The starting design was a 125-residue nanobody directed at an acyl carrier protein from Lactobacillus. All structures and binding outcomes described here were computed predictions, and none was measured in an experiment.

Target sequence: MKDKLIEILKENLEIDDDTLRTINSKTILFGPLTETGFDSIDAMAYIAGLRREFNIPNDQNITLDNIISIEATTNWLKEKKYAI

Starting nanobody: QVQLVESGGGSVQAGGSLRLSCAASGRTFSIYAMAWFRQAPGKERENVAVIMWKSGKAYYAESVKGRFTISRDNAKNTVYLQMNSLKPEDTAVYYCAARVRYYDSSGNPRFQYYWGQGTQVTVSS

Residues are numbered sequentially along each chain, without an antibody numbering scheme.

The nanobody's CDR2 lay along target residues Glu11 to Glu14, and its Tyr59 also reached the target helix bearing Met44, Ala45 and Ala48. Binder residues Phe37, Asn47 and Val50 together covered Ile41 and Met44 of that helix, while Tyr32 in CDR1 hydrogen-bonded to the target's Asp42 and Leu13 backbone. CDR3 spread over the target's loop from Pro32 to Asp39 and across to its Asp16.

## Mutant 1: position 52

Histidine in place of Met52, in CDR2, ranked far lower than the starting design. The methionine had rested against target Leu13 and Glu14, and the mutant could not be placed reliably. A rigid, more polar ring was probably a poor substitute for a flexible nonpolar chain.

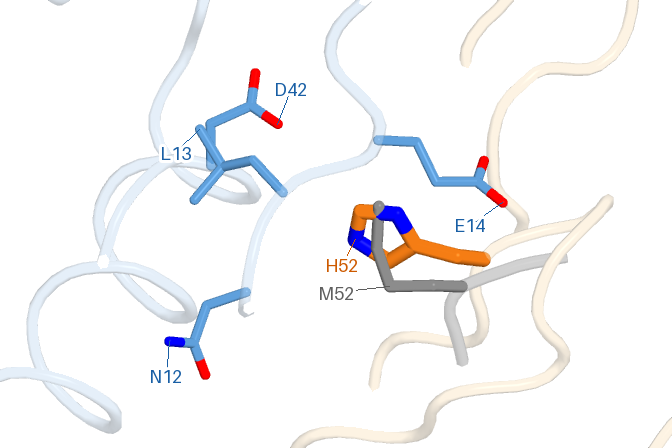
Histidine (orange) in place of Met52 (gray), with target Asn12, Leu13, Glu14 and Asp42 in blue. The close-ups each come from a single predicted structure, whose polar contacts are dashed; the discussion ignores those that don't recur across predictions.

## Mutant 2: position 113

Lysine in place of Tyr113, in CDR3, was predicted to bind much worse than the start. The tyrosine had hydrogen-bonded to target Asp39 and lain against both it and Ile41. No dependable pose emerged with lysine, suggesting that a complementary charge could not make up for the ring.

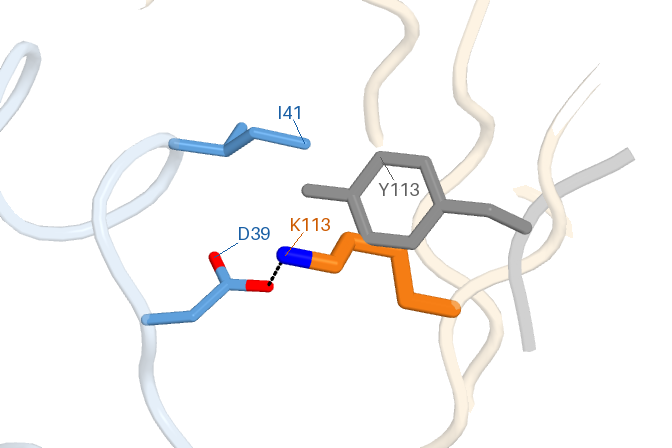
Lysine in place of Tyr113, beside target Asp39 and Ile41.

## Mutant 3: position 59

Glutamate in place of Tyr59, in CDR2, scored far below the start. Tyrosine had hydrogen-bonded to the side chain and backbone of target Asn12 while covering target Met44, Ala45 and Ala48. The mutant's placement was uncertain, but burying a carboxylate on this largely nonpolar patch would likely be costly.

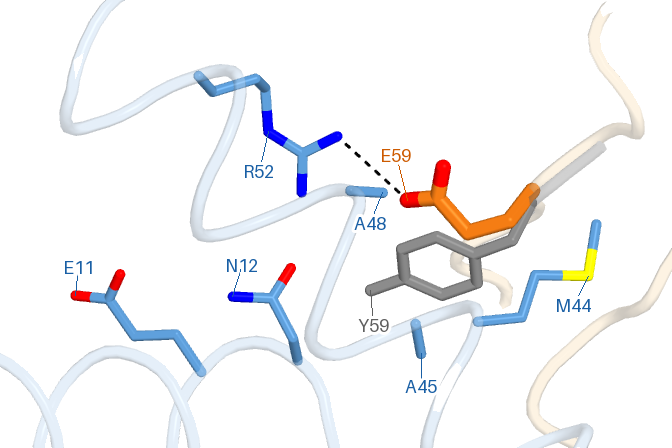
Glutamate in place of Tyr59, with target Asn12, Met44, Ala45 and Ala48.

## Mutant 4: position 109

With threonine in place of Pro109, in CDR3, the nanobody ranked lower than the start. Proline had sat against target Thr19 and Thr36. The new complex was too uncertain to show what threonine did there, so the cause remained open.

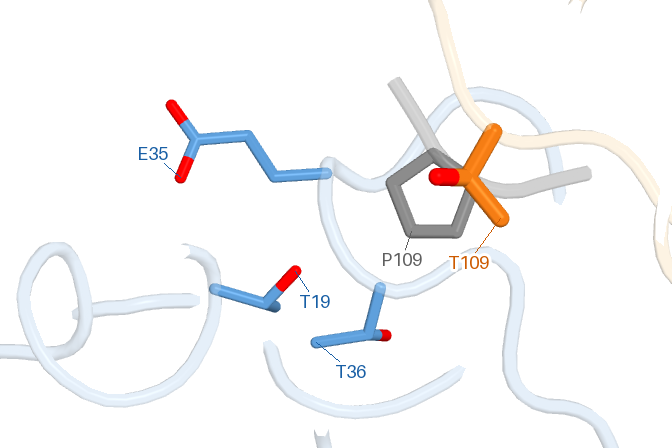
Threonine in place of Pro109, near target Thr19, Glu35 and Thr36.

## Mutant 5: position 110

Asparagine in place of Arg110, in CDR3, was expected to reduce affinity sharply relative to the start. Arginine had hydrogen-bonded to the target backbone at Pro32 and Thr34 and leaned on Leu33 between them. Asparagine may have been too short to reach that loop, though there was no trustworthy pose to confirm it.

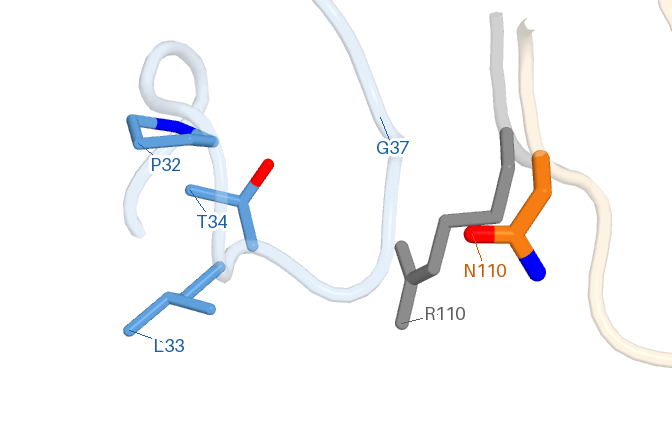
Asparagine in place of Arg110, with target Pro32, Leu33, Thr34 and Gly37.

## Mutant 6: position 99

Lysine in place of Arg99, in CDR3, ranked higher than the start and became the running best. It kept the salt bridges to target Asp39 and Asp42, gave up a hydrogen bond to the target's Gly37 backbone and gained contact with its Ile41. Elsewhere, binder Tyr32 settled against target Asp42, while binder Arg101 lost its salt bridge to target Asp16. The smaller charged tip may have fitted better between the two aspartates.

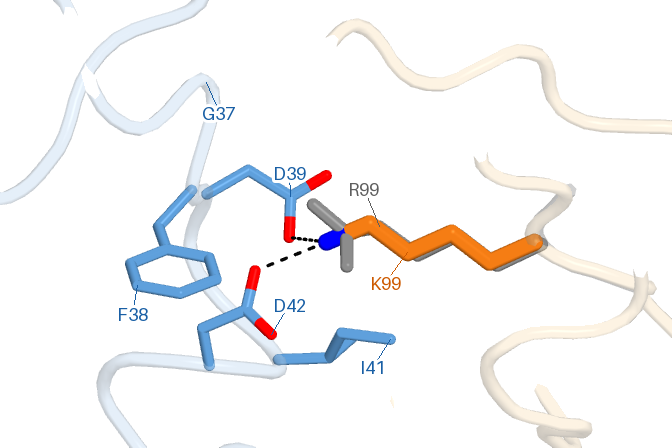
Lysine in place of Arg99, among target Gly37, Asp39, Ile41 and Asp42.

## Mutant 7: position 54

Arginine in place of Lys54, in CDR2, scored about level with the running best and was not kept. Both residues hydrogen-bonded to target Glu14 through their own backbone, which probably explains why exchanging the basic side chain mattered little.

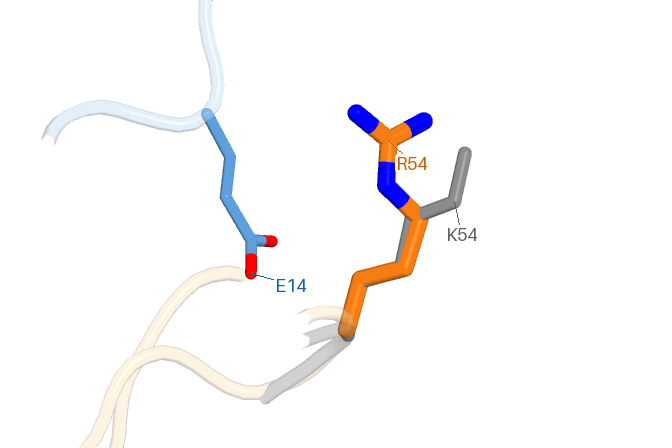
Arginine in place of Lys54, beside target Glu14.

## Mutant 8: position 108

Arginine in place of Asn108, in CDR3, was predicted to bind better and joined Lys99 in the running best. Asparagine had made no consistent contact, and arginine only grazed target Leu33 and Glu35, although the neighboring binder Arg110 regained contact with Leu33. Extra positive charge near an acidic loop may have helped, but such light contacts did not fully explain the gain.

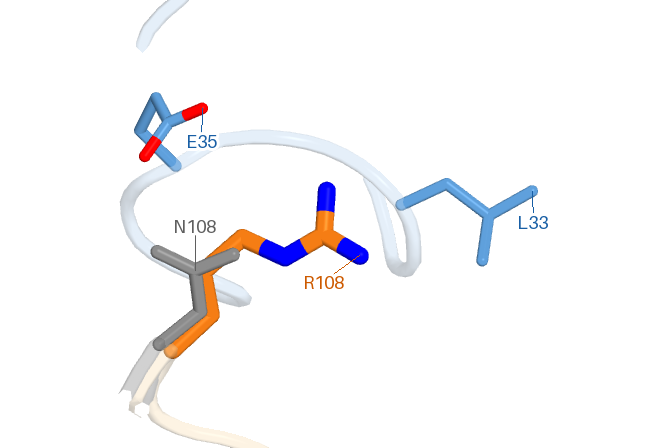
Arginine in place of Asn108, near target Leu33 and Glu35.

## Mutant 9: position 54

Arginine in place of Lys54, now alongside Arg108, left the ranking essentially unchanged and was set aside. The backbone hydrogen bond and packing with target Glu14 both persisted. New contacts from binder Tyr32 to target Phe38 and binder Glu62 to target Asn58 brought no evident benefit.

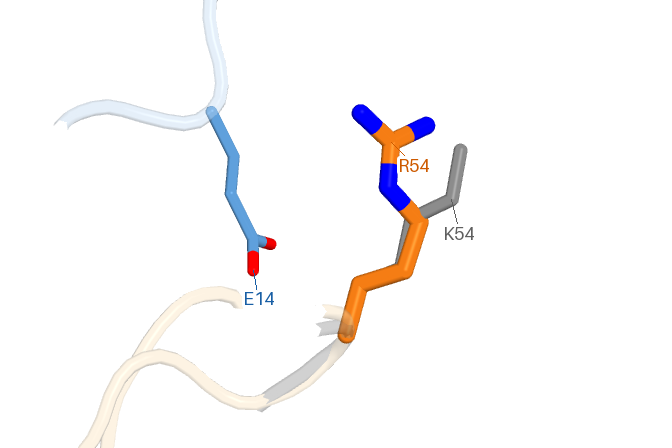
Arginine in place of Lys54, shown with target Glu14.

## Mutant 10: position 111

Tryptophan in place of Phe111, in CDR3, scored far below the running best. Phenylalanine had lain on target Gly37 and Phe38. Tryptophan stayed on the glycine and hydrogen-bonded to the target's Thr36 backbone, but lost Phe38, and contacts shifted at binder Tyr32, Asn47 and Lys54. The larger ring seemed to disturb how the nanobody sat.

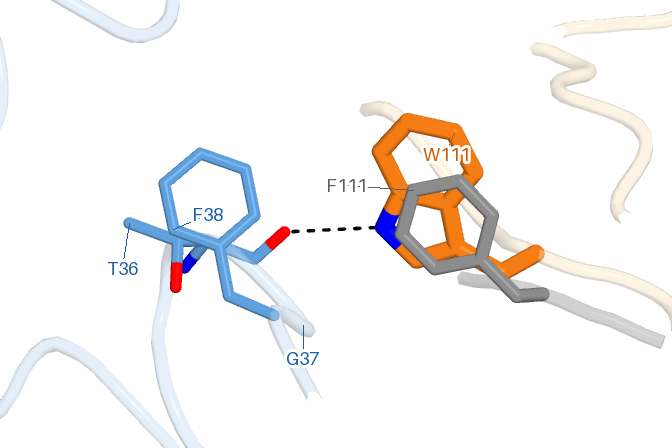
Tryptophan in place of Phe111, with target Thr36, Gly37 and Phe38.

## Mutant 11: position 59

Lysine in place of Tyr59 ranked far lower than the running best. The tyrosine had linked target Asn12 with the patch at Met44, Ala45 and Ala48, and the mutant had no well-defined pose. Since either charge fared badly here, loss of the aromatic side chain was the likelier common cause.

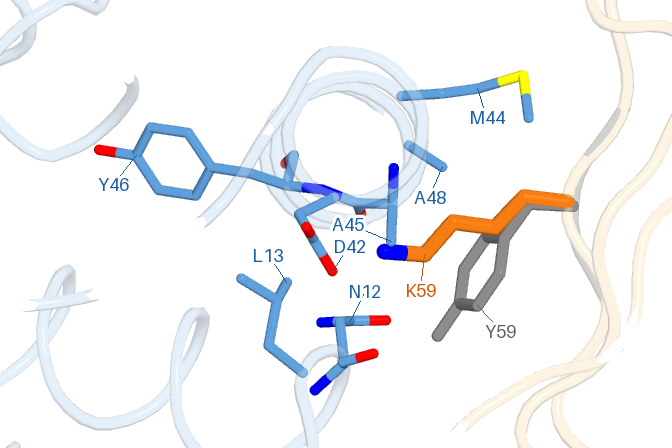
Lysine in place of Tyr59, overlaid on the earlier design's pose, with target Asn12, Met44, Ala45 and Ala48.

## Mutant 12: position 113

Lysine in place of Tyr113, this time with Lys99 and Arg108 present, was predicted to bind worse than the running best. A salt bridge replaced the hydrogen bond to target Asp39, but binder Tyr103 lost its bond to target Asp16 and binder Pro109 left target Thr19. The ring may have helped position the rest of CDR3.

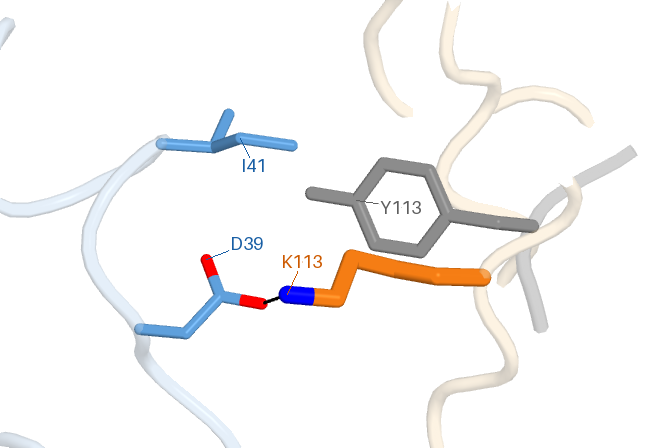
Lysine in place of Tyr113, shown with target Asp39 and Ile41.

## Mutant 13: position 113

Isoleucine in place of Tyr113 was expected to reduce affinity greatly against the running best. It made only glancing contact with target Asp39 and Ile41 and had no hydroxyl to bond with the aspartate. Nonpolar bulk alone apparently could not replace tyrosine's reach and polar tip.

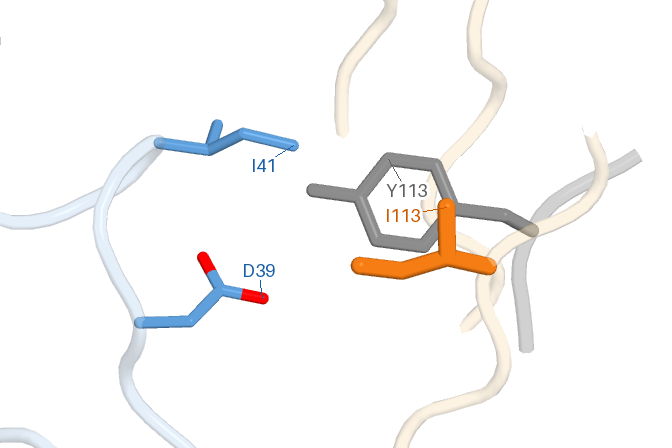
Isoleucine in place of Tyr113, near target Asp39 and Ile41.

## Mutant 14: position 99

With threonine in place of Lys99, the design scored far below the running best. Lysine had paired with target Asp39 and Asp42 and touched Ile41, whereas the mutant could not be positioned with confidence. A short, neutral side chain presumably left both acids without the partner that lysine or arginine had supplied.

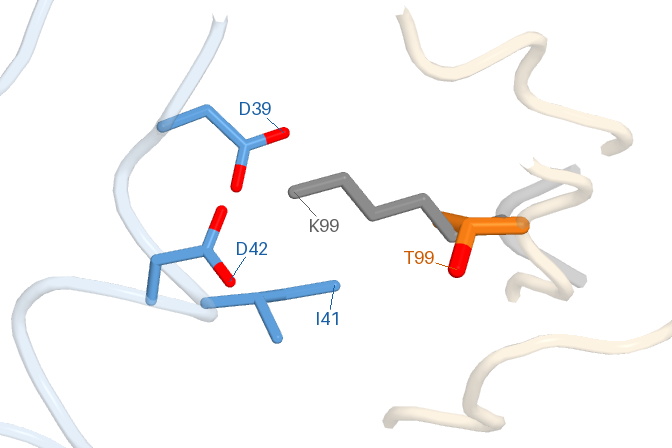
Threonine in place of Lys99, among target Asp39, Ile41 and Asp42.

## Mutant 15: position 59

Leucine in place of Tyr59 was predicted to bind far worse than the running best. No reliable complex emerged. Leucine might suit the target's Met44, Ala45 and Ala48 chemically, but it lacks both the broad ring and the hydroxyl for bonding to target Asn12. Either loss could have been responsible.

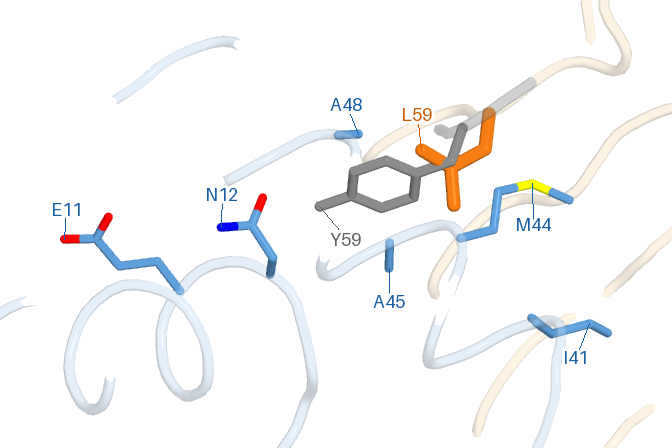
Leucine in place of Tyr59, with target Asn12, Met44, Ala45 and Ala48.

## Mutant 16: position 55

Tyrosine in place of Ser55, in CDR2, ranked lower than the running best. Serine had hydrogen-bonded to target Glu14 through both backbone and side chain. Tyrosine kept the backbone bond and lay against the glutamate, its hydroxyl probably too far out to replace serine's.

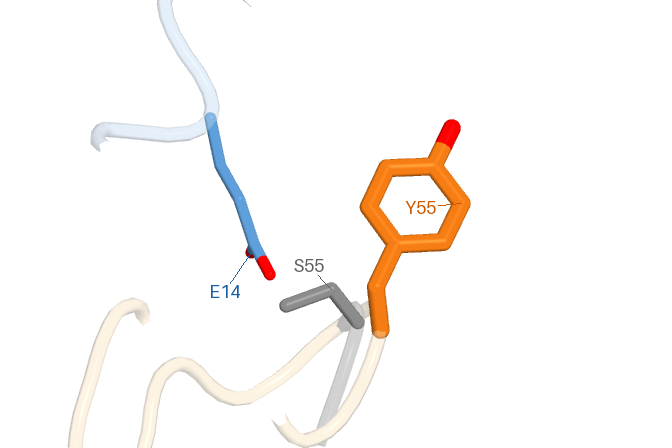
Tyrosine in place of Ser55, beside target Glu14.

## Mutant 17: position 103

Lysine in place of Tyr103, in CDR3, was expected to enhance affinity and was carried into the running best. Tyrosine had touched and hydrogen-bonded to target Asp16, while lysine found no lasting partner. Among other shifts, binder Lys99 gained a bond to the target's Gly37 backbone and binder Arg101 lost one to the target's Glu14 backbone. The contacts gave no clear explanation, though longer-range attraction to the acidic surface was plausible.

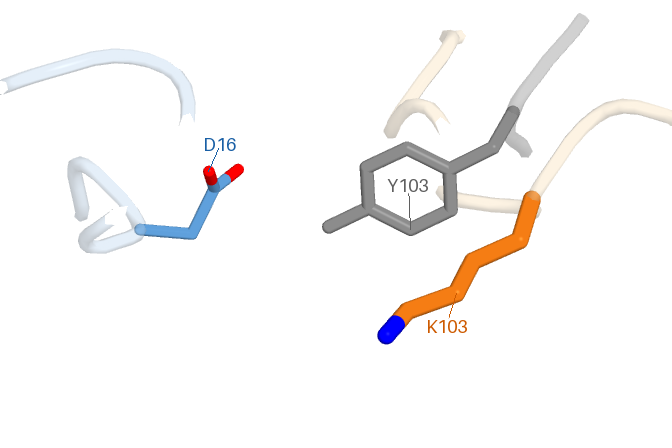
Lysine in place of Tyr103, near target Asp16.

## Mutant 18: position 111

Tyrosine in place of Phe111 scored below the running best. The ring still lay on target Gly37, but its hydroxyl gained no hydrogen bond to the target, and binder Lys99 lost its bond to that glycine's backbone. As with tryptophan, the site seemed to have little room for more than phenylalanine.

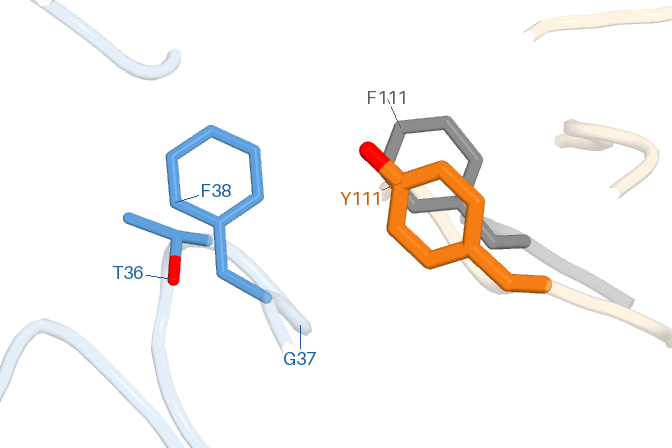
Tyrosine in place of Phe111, with target Thr36, Gly37 and Phe38.

## Mutant 19: positions 58 and 109

Proline in place of Ala58, in CDR2, together with threonine in place of Pro109, ranked higher and became the running best. Position 58 had no regular target contact before or after. Where Pro109 had simply rested on target Asp16, threonine hydrogen-bonded to both Asp16 and Asp18 of the target. Binder Lys103 also gained a salt bridge to Asp16, and binder Arg101 recovered its bond to the target's Glu14 backbone.

Neither substitution could be credited alone. Threonine had ranked lower in the starting design, so the intervening changes may have given it a better setting, or Pro58 may have contributed by stiffening CDR2.

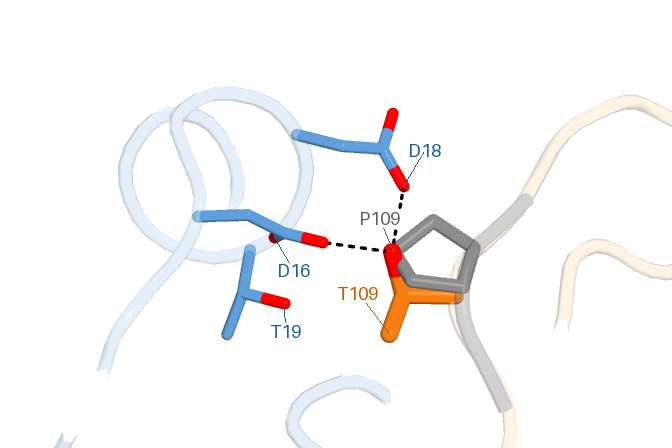
Threonine in place of Pro109, with target Asp16, Asp18 and Thr19.

## The resulting design and the target's preferences

Mutant 19 was the overall best, carrying Pro58, Lys99, Lys103, Arg108 and Thr109. It ranked far higher than the start, and its interface was predicted with confidence.

Its sequence: QVQLVESGGGSVQAGGSLRLSCAASGRTFSIYAMAWFRQAPGKERENVAVIMWKSGKPYYAESVKGRFTISRDNAKNTVYLQMNSLKPEDTAVYYCAAKVRYKDSSGRTRFQYYWGQGTQVTVSS

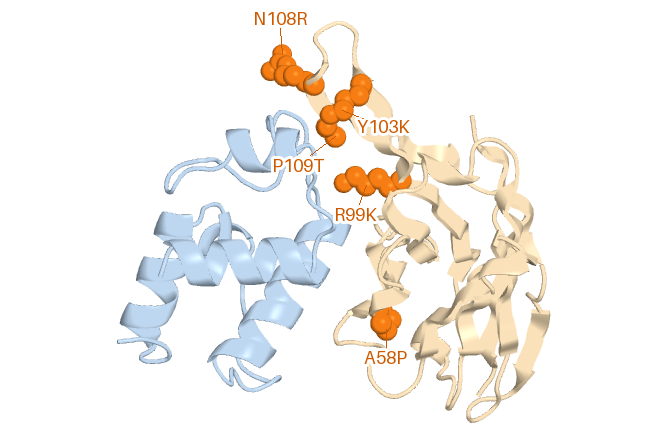
The whole final complex, with the target in pale blue, the binder in pale orange and the side chains that differ from the start as orange spheres.

The predictions favored a long, positive side chain at binder position 99 to pair with target Asp39 and Asp42, with lysine ahead of arginine. They also favored particular aromatic residues on the binder: Tyr59 spanning target Asn12 and the nonpolar helix face, Tyr113 bonding to target Asp39, and Phe111 lying on target Gly37. Around target Leu13 and Glu14, the binder's flexible Met52 and small, polar Ser55 were preferred, while position 54 accepted lysine or arginine.

The most room for change lay in the middle of CDR3. Positive residues at 103 and 108 were favored, and in the best design Lys103 and Thr109 both engaged target Asp16 and Asp18, although the threonine was favored only in a later design that also gained Pro58. Binder Arg110 mattered in the starting design but had no steady contact in the best one, leaving its later role uncertain.

The predictions argued against replacing the tyrosines at 59 and 113 with charged or aliphatic residues, enlarging Phe111, putting rings at 52 or 55, and using short, neutral residues at 99 or 110. Despite the target's acidic surface, they favored added positive charge only where those anchoring side chains stayed in place.